# Nanobody variants against a DUF427 domain-containing protein

Target, a DUF427 domain-containing protein: MKAVWKGATLAESEKTAVVENNHYFPPDSINKEYFRGSDKHTICPWKGKASYYHIIVGDQLNADAAWYYPAPKKAAAHIKNYLAFWHGVEVRE

Starting nanobody, numbered sequentially along its chain: QLQLVESGGGLVQAGGSMRLSCAASRNIDDYEMGWHRQAPGKQRELVAKIDFIIEDYADSVKGRFTISRDNTKNTVYLQMNSLKVEDTAVYYCAARELGTDDLYWGQGTQVTVSS

Structure prediction before any mutation:
């Protein structure tokens, strides 16, 4: 699986977890150069509190385009620190 | 509630290395951790921060300083290499709570780089 935005490979792994139709990429599979911290958080009732990253490719910003669960609830423990993507990030084989 | 205690500061010659430690009074799993510094007569500035996946650094320290965390010991480290006189400052450990953005600070540790 690859996560791609504006021609940049953000993450690539054969070991993604699929939860609610989202591919969650292992934290060691990302290209950290494209990621920047975000102050955005959301709460999922069964997964817990999500944190977000911005994606930056060159001068282009995709705000809050990745999320992860640094302290997930028990039912989501298998995706702890795994990253999922939205906001026009292409996820493909 | 969260208490932060820095250690490892002192006197070092330019070009030398030093490692700072920050011990937290409780679990830091829900905190972004960081190091700030304040030189005499200057404003406090961010040096490095670490969340759960990535690290960010001020441009002035990139390639020389490394932040890391050990959540099992509730401890954050700053490895400082290739030290310059300009790195002389009081170094403060900081913690930002997820969701609230509440900031917690340690008392600071002096780092003095001599030529």
């Amino acid at each position: 699986m690859k996560a791609v935005w504006k021609g940049a490979t953000l993450a690539e792994s054969e070991k993604t977890a699929v939860v609610e139709n989202n591919h969650y990429f292992p934290p060691d599979s990302i290209n950290k150069e494209y990621f920047r911290g975000s102050d955005k958080h959301t709460i999922c009732p069964w997964k817990g509190k999500a944190s977000y990253y911005h994606i930056i490719v060159g001068d282009q910003l995709n705000a809050d385009a990745a999320w992860y669960y640094p302290a997930p609830k028990k039912a989501a423990a298998h995706i702890k620190n795994y990253l999922a993507f939205w906001h026009g990030v292409e996820v493909r084989e | 509630q969260l208490q932060l205690v820095e250690s490892g500061g002192g006197l070092v010659q330019a070009g030398g290395s030093m490692r700072l430690s920050c011990a937290a009074s409780r679990n830091i799993d829900d905190y972004e951790m960081g190091w700030h510094r304040q030189a005499p007569g200057k404003q406090r500035e961010l040096v490095a921060k670490i969340d759960f996946i990535i690290e960010d650094y001020a441009d002035s320290v990139k390639g020389r300083f490394t932040i890391s965390r050990d959540n099992t010991k509730n401890t954050v480290y700053l490895q400082m290499n290739s030290l310059k006189v300009e790195d002389t400052a009081v170094y403060y450990c900081a913690a930002r709570e997820l969701g609230t953005d509440d900031l917690y600070w340690g008392q600071g540790t002096q780092v003095t780089v001599s030529s």

All structures and binding outcomes described here are computed predictions, and none comes from an experiment.

## Trial 1: D56E

D56E, in CDR2, gives a better predicted binder than the starting design and becomes the current lead. The aspartate only grazes target R36 and G37, whereas the glutamate rests against R36 and hydrogen-bonds to the G37 backbone. In this setting, the extra methylene probably helps the carboxylate reach the target strand.

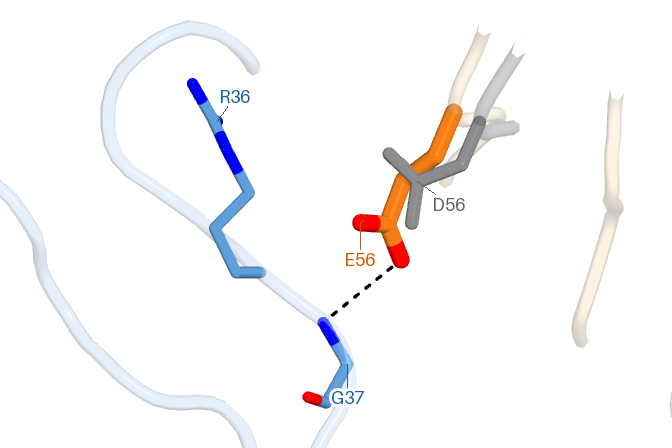
D56E beside target R36 and G37, with the old side chain in gray, the new one in orange and target residues in blue. The close-ups each come from a single predicted structure, whose polar contacts are dashed; a bond that most other predictions lack is treated as absent in the text.

## Trial 2: D51I

With D51I in CDR2, the nanobody is a far poorer predicted binder than the current lead. D51 lies against target Y53 and hydrogen-bonds to it, while the mutant cannot be placed reliably on the target. An isoleucine side chain cannot hydrogen-bond, which suggests that this polar contact matters.

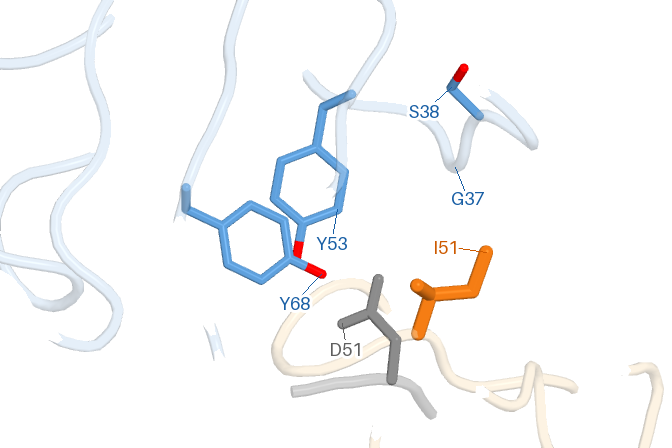
D51I with target G37, S38, Y53 and Y68.

## Trial 3: D51F, F52T, E56Q

The CDR2 mutations D51F, F52T and E56Q together yield a poorer predicted binder. F51 sits against target G37 and Y53 but lacks the aspartate's hydrogen bond. T52 keeps contact with target Y68, trades P70 for N81 and makes a backbone hydrogen bond to Y53. Q56 still bonds to target G37 but leaves R36. Nearby, binder I53 shifts its contacts and binder E55 loses its salt bridge to target K32. The lost polar interactions may outweigh the new ones, though no single mutation can be blamed.

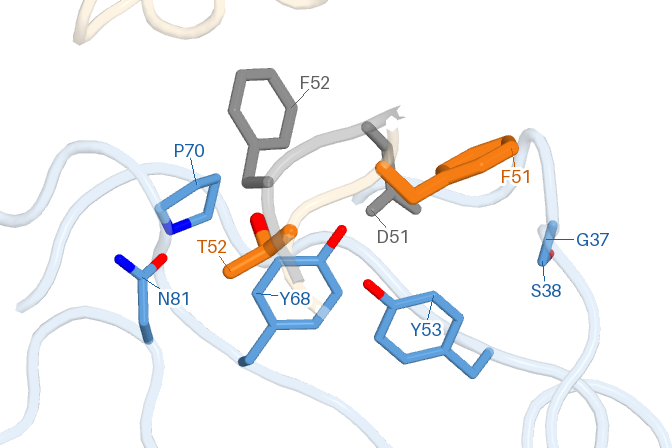
D51F and F52T with target G37, S38, Y53, Y68, P70 and N81.

## Trial 4: E56W, L98K, G99E

Combining E56W in CDR2 with L98K and G99E in CDR3 produces a much poorer predicted binder. In the current lead, E56 engages target R36 and G37, L98 leans on target K49 and P70, and G99 brushes target H41 and K49. The variant has no dependable binding geometry. A bulky indole beside the strand or a lysine near target K49 could each be unfavorable.

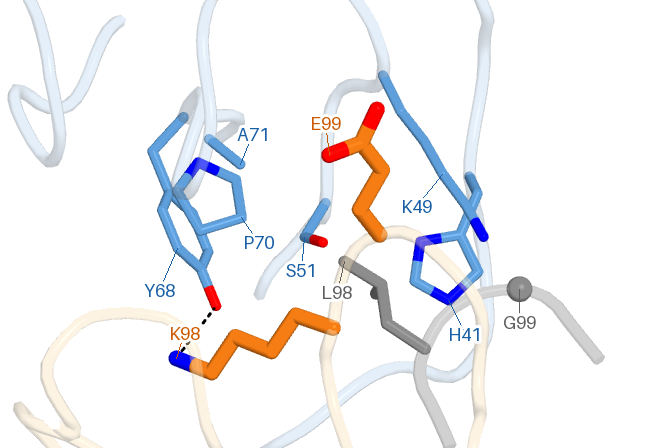
L98K and G99E with target H41, K49, S51, Y68, P70 and A71.

## Trial 5: G99E

G99E alone makes a poorer predicted binder. The glycine lies loosely by target H41 and K49, but the glutamate forms no salt bridge there and merely skims target A71. Elsewhere, binder F52 moves from target Y68 and P70 to P27, and binder I54 leaves target K32. New bonds from binder D30 to target K80 and from binder D51 to target Y68 apparently do not compensate.

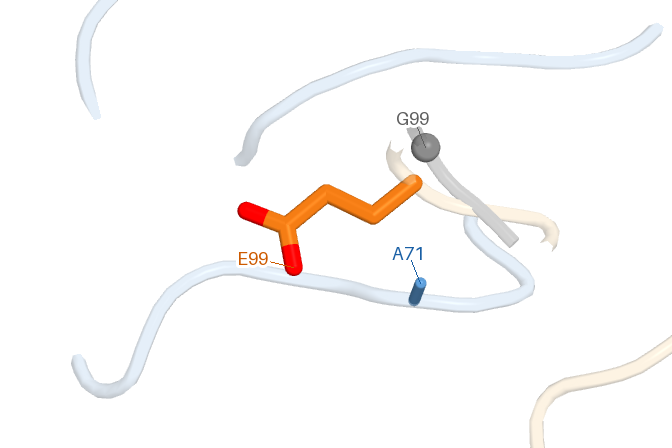
G99E near target A71, with the old binder superimposed on the new pose.

## Trial 6: D51G, F52G, I54T

The CDR2 variant carrying D51G, F52G and I54T is a far poorer predicted binder, and no convincing complex emerges. The glycines remove side chains that meet target Y53, Y68 and P70. Threonine puts a hydroxyl where I54 nestles among target K32, F35, R36 and Y53. Lost contacts and a more flexible loop are both plausible causes.

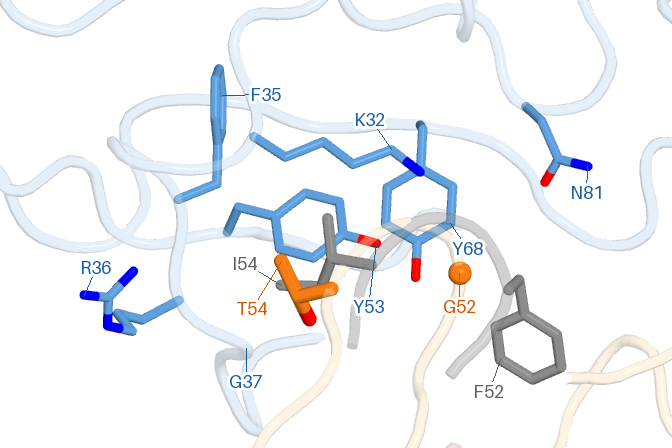
F52G and I54T with target K32, F35, R36, G37, Y53, Y68 and N81.

## Trial 7: I53W, I54L

I53W and I54L, neighbors in CDR2, leave the nanobody a much poorer predicted binder. In the current lead, I53 fits against target Y53, Y68, N81 and L83 and makes a backbone hydrogen bond to K32, while I54 covers the adjacent patch around target F35. The mutant's placement is uncertain. Both replacements are hydrophobic, so size and shape appear to matter at one or both positions.

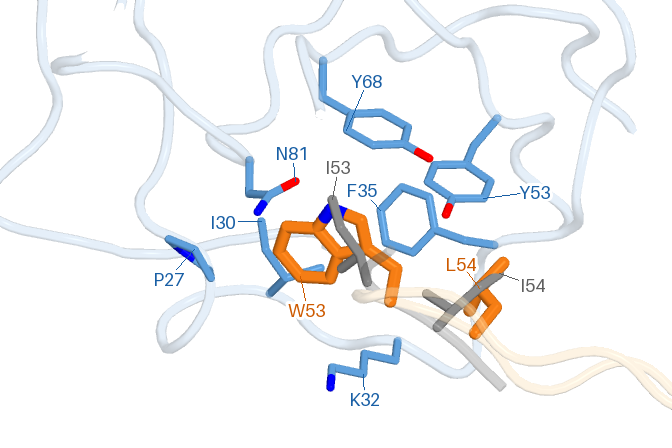
I53W and I54L with target P27, I30, K32, F35, Y53, Y68 and N81.

## Trial 8: F52R

F52R in CDR2 gives a comparable predicted binder, and the current lead stays. The ring's contacts with target Y68 and P70 give way to a glancing contact with N81. Salt bridges form from binder D30 to target K80 and from binder D101 to target K49. These gains may be offset elsewhere, as binder D51 loses its packing against target Y53 and binder I53 its backbone hydrogen bond to target K32.

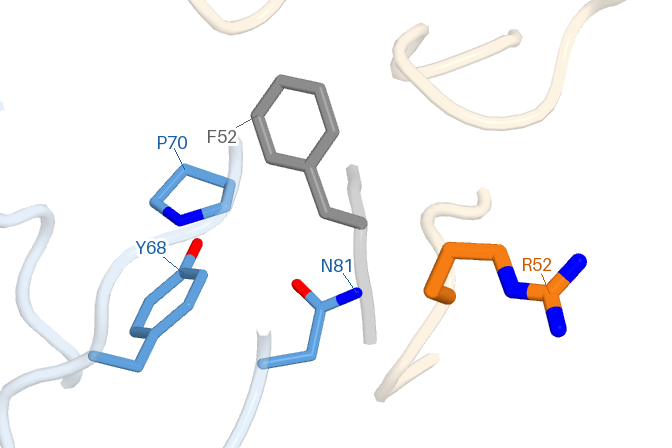
F52R with target Y68, P70 and N81.

## Trial 9: D51V

D51V results in a far poorer predicted binder. The aspartate's hydrogen bond to target Y53 is no longer possible, and no reliable pose remains. Valine, like isoleucine, is nonpolar and β-branched, so the matching outcomes point to polarity or branching more than to bulk.

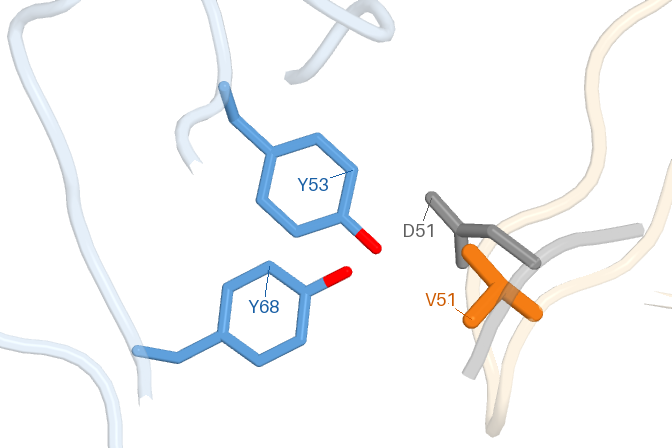
D51V with target Y53 and Y68.

## Trial 10: F52D

After F52D, the nanobody is about as good a predicted binder as the current lead, which is retained. The aspartate gives up target Y68 and P70 and scarcely reaches N81, and binder I53 loses contact with target L83. Since either charge can replace the ring, its packing seems to contribute little overall.

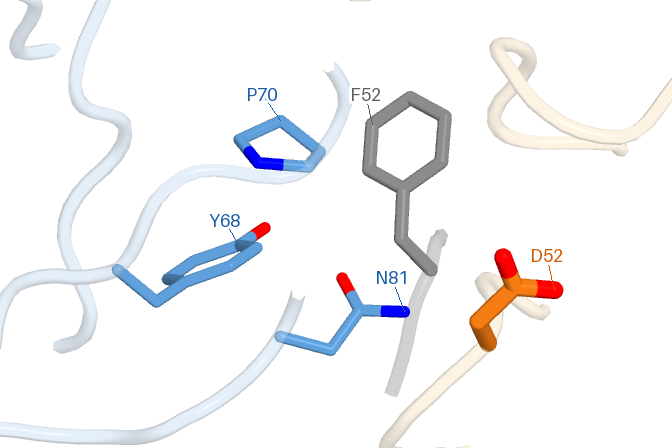
F52D with target Y68, P70 and N81.

## Trial 11: E55D

Shortening a CDR2 side chain with E55D makes a poorer predicted binder. E55 forms a salt bridge with K32 on a target helix, whereas D55 finds no lasting partner, probably for lack of reach. Packing also rearranges at binder positions 51 to 53, and a new salt bridge between binder D30 and target K80 does not appear to cover the loss.

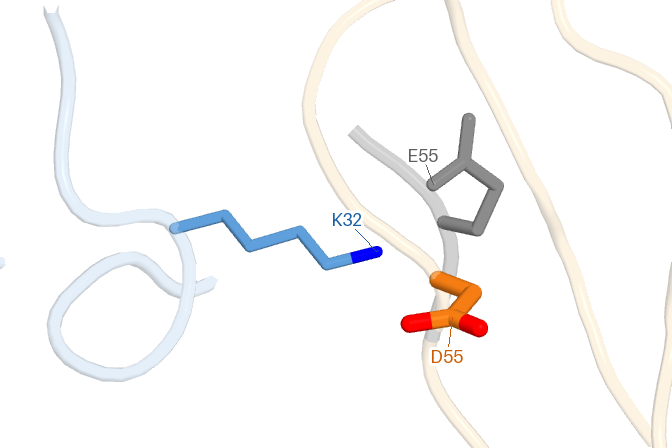
E55D with target K32.

## Trial 12: I53L, I54D, G99E

I53L and I54D in CDR2, together with G99E in CDR3, give a much poorer predicted binder. The isoleucines ordinarily cover the surface around target F35, Y53 and L83, but this variant has no well-defined position. Burying a carboxylate at binder position 54 is likely to be costly. However, G99E is unfavorable by itself, and the effect of I53L is not separated.

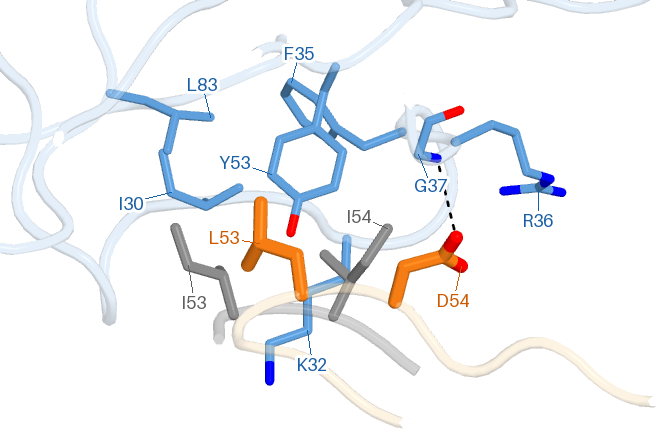
I53L and I54D with target I30, K32, F35, R36, G37, Y53 and L83.

## Trial 13: F52L, I54F, G99L

With F52L, I54F and G99L, the design is a far poorer predicted binder, and its complex cannot be modelled with confidence. Position 52 has tolerated losing its contacts with target Y68 and P70, and G99 hardly meets the target. One possibility is that F54 crowds the site that I54 fills by target F35 and Y53, although the trial does not isolate it.

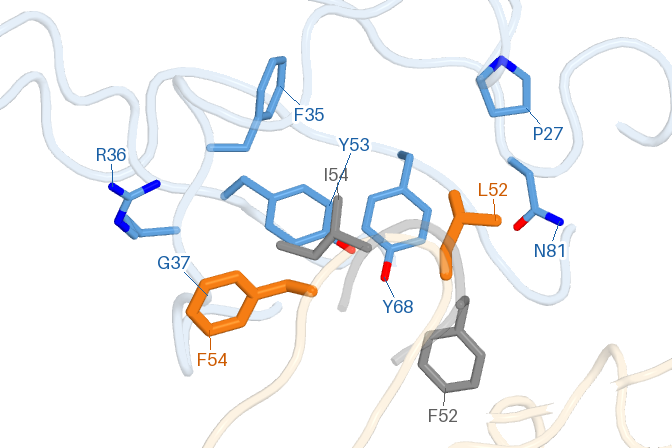
F52L and I54F with target P27, F35, R36, G37, Y53, Y68 and N81.

## Trial 14: F52N

F52N yields a better predicted binder and is carried into the current lead. The asparagine leaves target Y68 and P70 and only brushes N81. Binder D30 and D101 gain salt bridges to target K80 and K49, respectively, while binder D51 loses packing against target Y53. F52R causes the same changes, but here binder I53 keeps its backbone hydrogen bond to target K32. The benefit may therefore be indirect, through the way the loop settles.

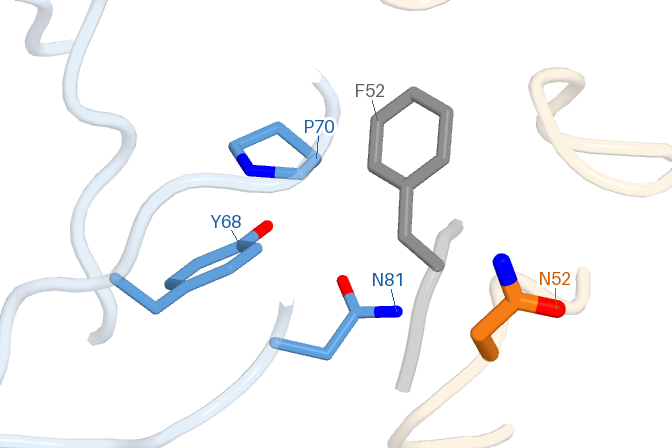
F52N with target Y68, P70 and N81.

## Trial 15: M33T, E56D, L98F

M33T in CDR1, E56D in CDR2 and L98F in CDR3 together make a better predicted binder, and all three enter the current lead. Position 33 has no persistent target contact before or after. D56 preserves the hydrogen bond to the target G37 backbone, and F98, like the leucine, rests on target P70. Binder D51 gains a hydrogen bond to target Y68, while framework K62 approaches the like-charged target R36. Aromatic rings often stack well on proline, but the gain cannot be assigned to one mutation.

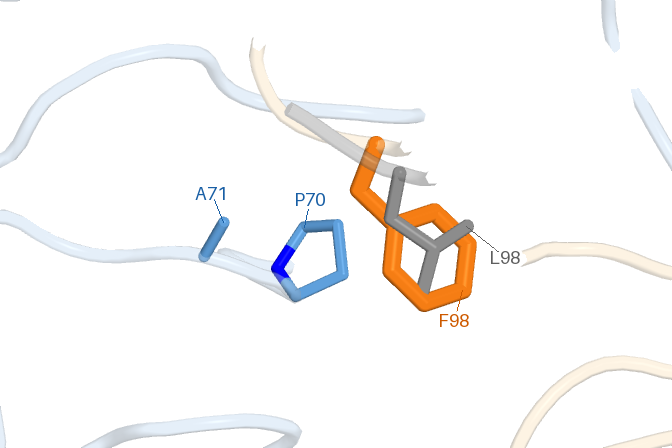
L98F with target P70 and A71.

## Trial 16: D29K, I54F, F98L

Introducing D29K, I54F and F98L, one in each CDR, produces a much poorer predicted binder with no trustworthy pose. In the current lead, D29 has no regular partner, I54 lies against target F35, R36 and Y53, and F98 meets target P70. Leucine at 98 is compatible with earlier leads, so crowding by F54 is again a plausible, unproven cause.

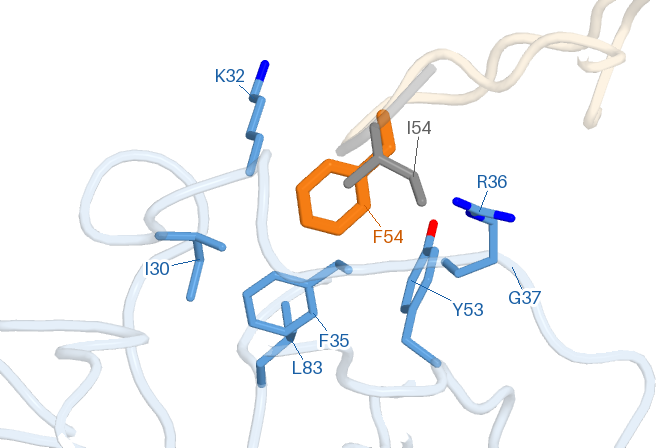
I54F with target I30, K32, F35, R36, G37, Y53 and L83.

## Trial 17: T33M, G99V

The variant with T33M in CDR1 and G99V in CDR3 is a better predicted binder and becomes the current lead. Residue 33 still makes no stable target contact. Where G99 only skirts target K49 and A71, V99 forms a backbone hydrogen bond to K49, and binder I53 adds contact with target P27. Valine may restrict CDR3 to a suitable conformation, although an indirect effect of M33 is not excluded.

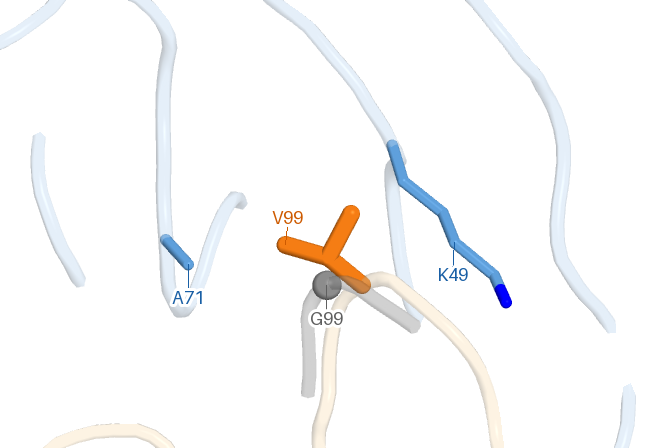
G99V with target K49 and A71.

## Trial 18: D56L, F98L

Pairing D56L in CDR2 with F98L in CDR3 gives a far poorer predicted binder. L56 loses the aspartate's hydrogen bond to the target G37 backbone and makes only marginal contact. L98 remains on target P70, while binder I53 slips away from target P27. The missing polar partner for G37 may be the main cost, but the smaller residue at 98 could also contribute.

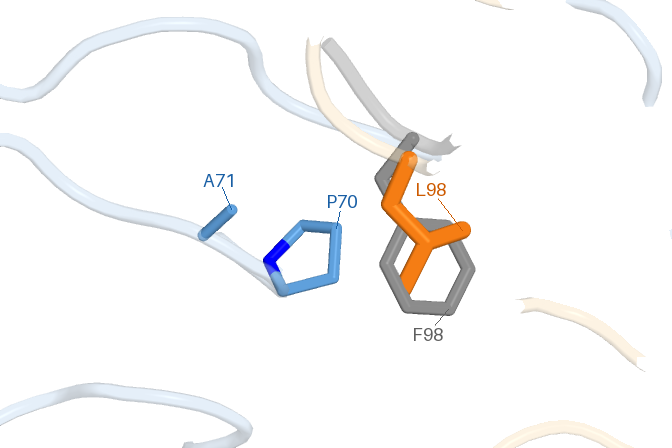
F98L with target P70 and A71.

## Final design

The lead from trial 17 ranks best overall and is a far better predicted binder than the start. It differs by F52N, L98F and G99V, since positions 33 and 56 return to their starting residues.

Final sequence: QLQLVESGGGLVQAGGSMRLSCAASRNIDDYEMGWHRQAPGKQRELVAKIDNIIEDYADSVKGRFTISRDNTKNTVYLQMNSLKVEDTAVYYCAAREFVTDDLYWGQGTQVTVSS

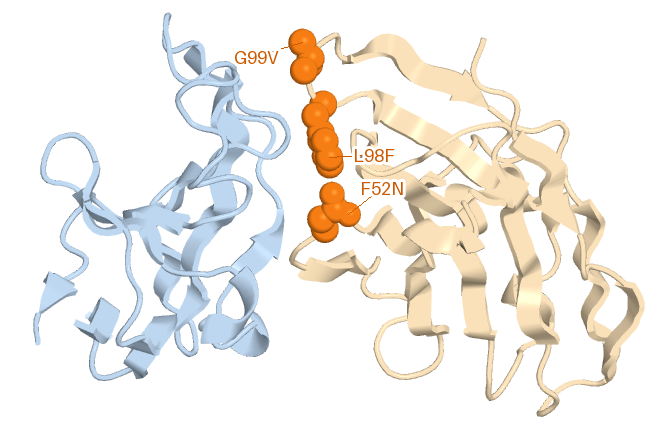
The whole final complex, with the target in pale blue, the binder in pale orange and side chains that differ from the start as orange spheres.

## What this target wants from a binder

The predictions favor an interface carried mainly by CDR2. At its center, binder I53 and I54 cover target P27, F35, R36, Y53, Y68, N81 and L83, and I53 makes a backbone hydrogen bond to target K32. Acidic side chains surround this core: D51 hydrogen-bonds to target Y53 and Y68, E55 reaches target K32, and aspartate or glutamate at 56 bonds to the target G37 backbone. Position 52 needs no aromatic ring, and asparagine fares best among the residues tried.

In CDR3, the favored combination is F98 against target P70, with the V99 backbone and the D101 carboxylate engaging target K49. Neither F98 nor V99 is tested alone.

The predictions disfavor nonpolar residues at binder position 51, the shorter acid at 55 and glutamate at 99. Replacing either central isoleucine, or placing leucine or tryptophan at 56, also accompanies much poorer predicted binding, although that evidence comes only from combined mutations.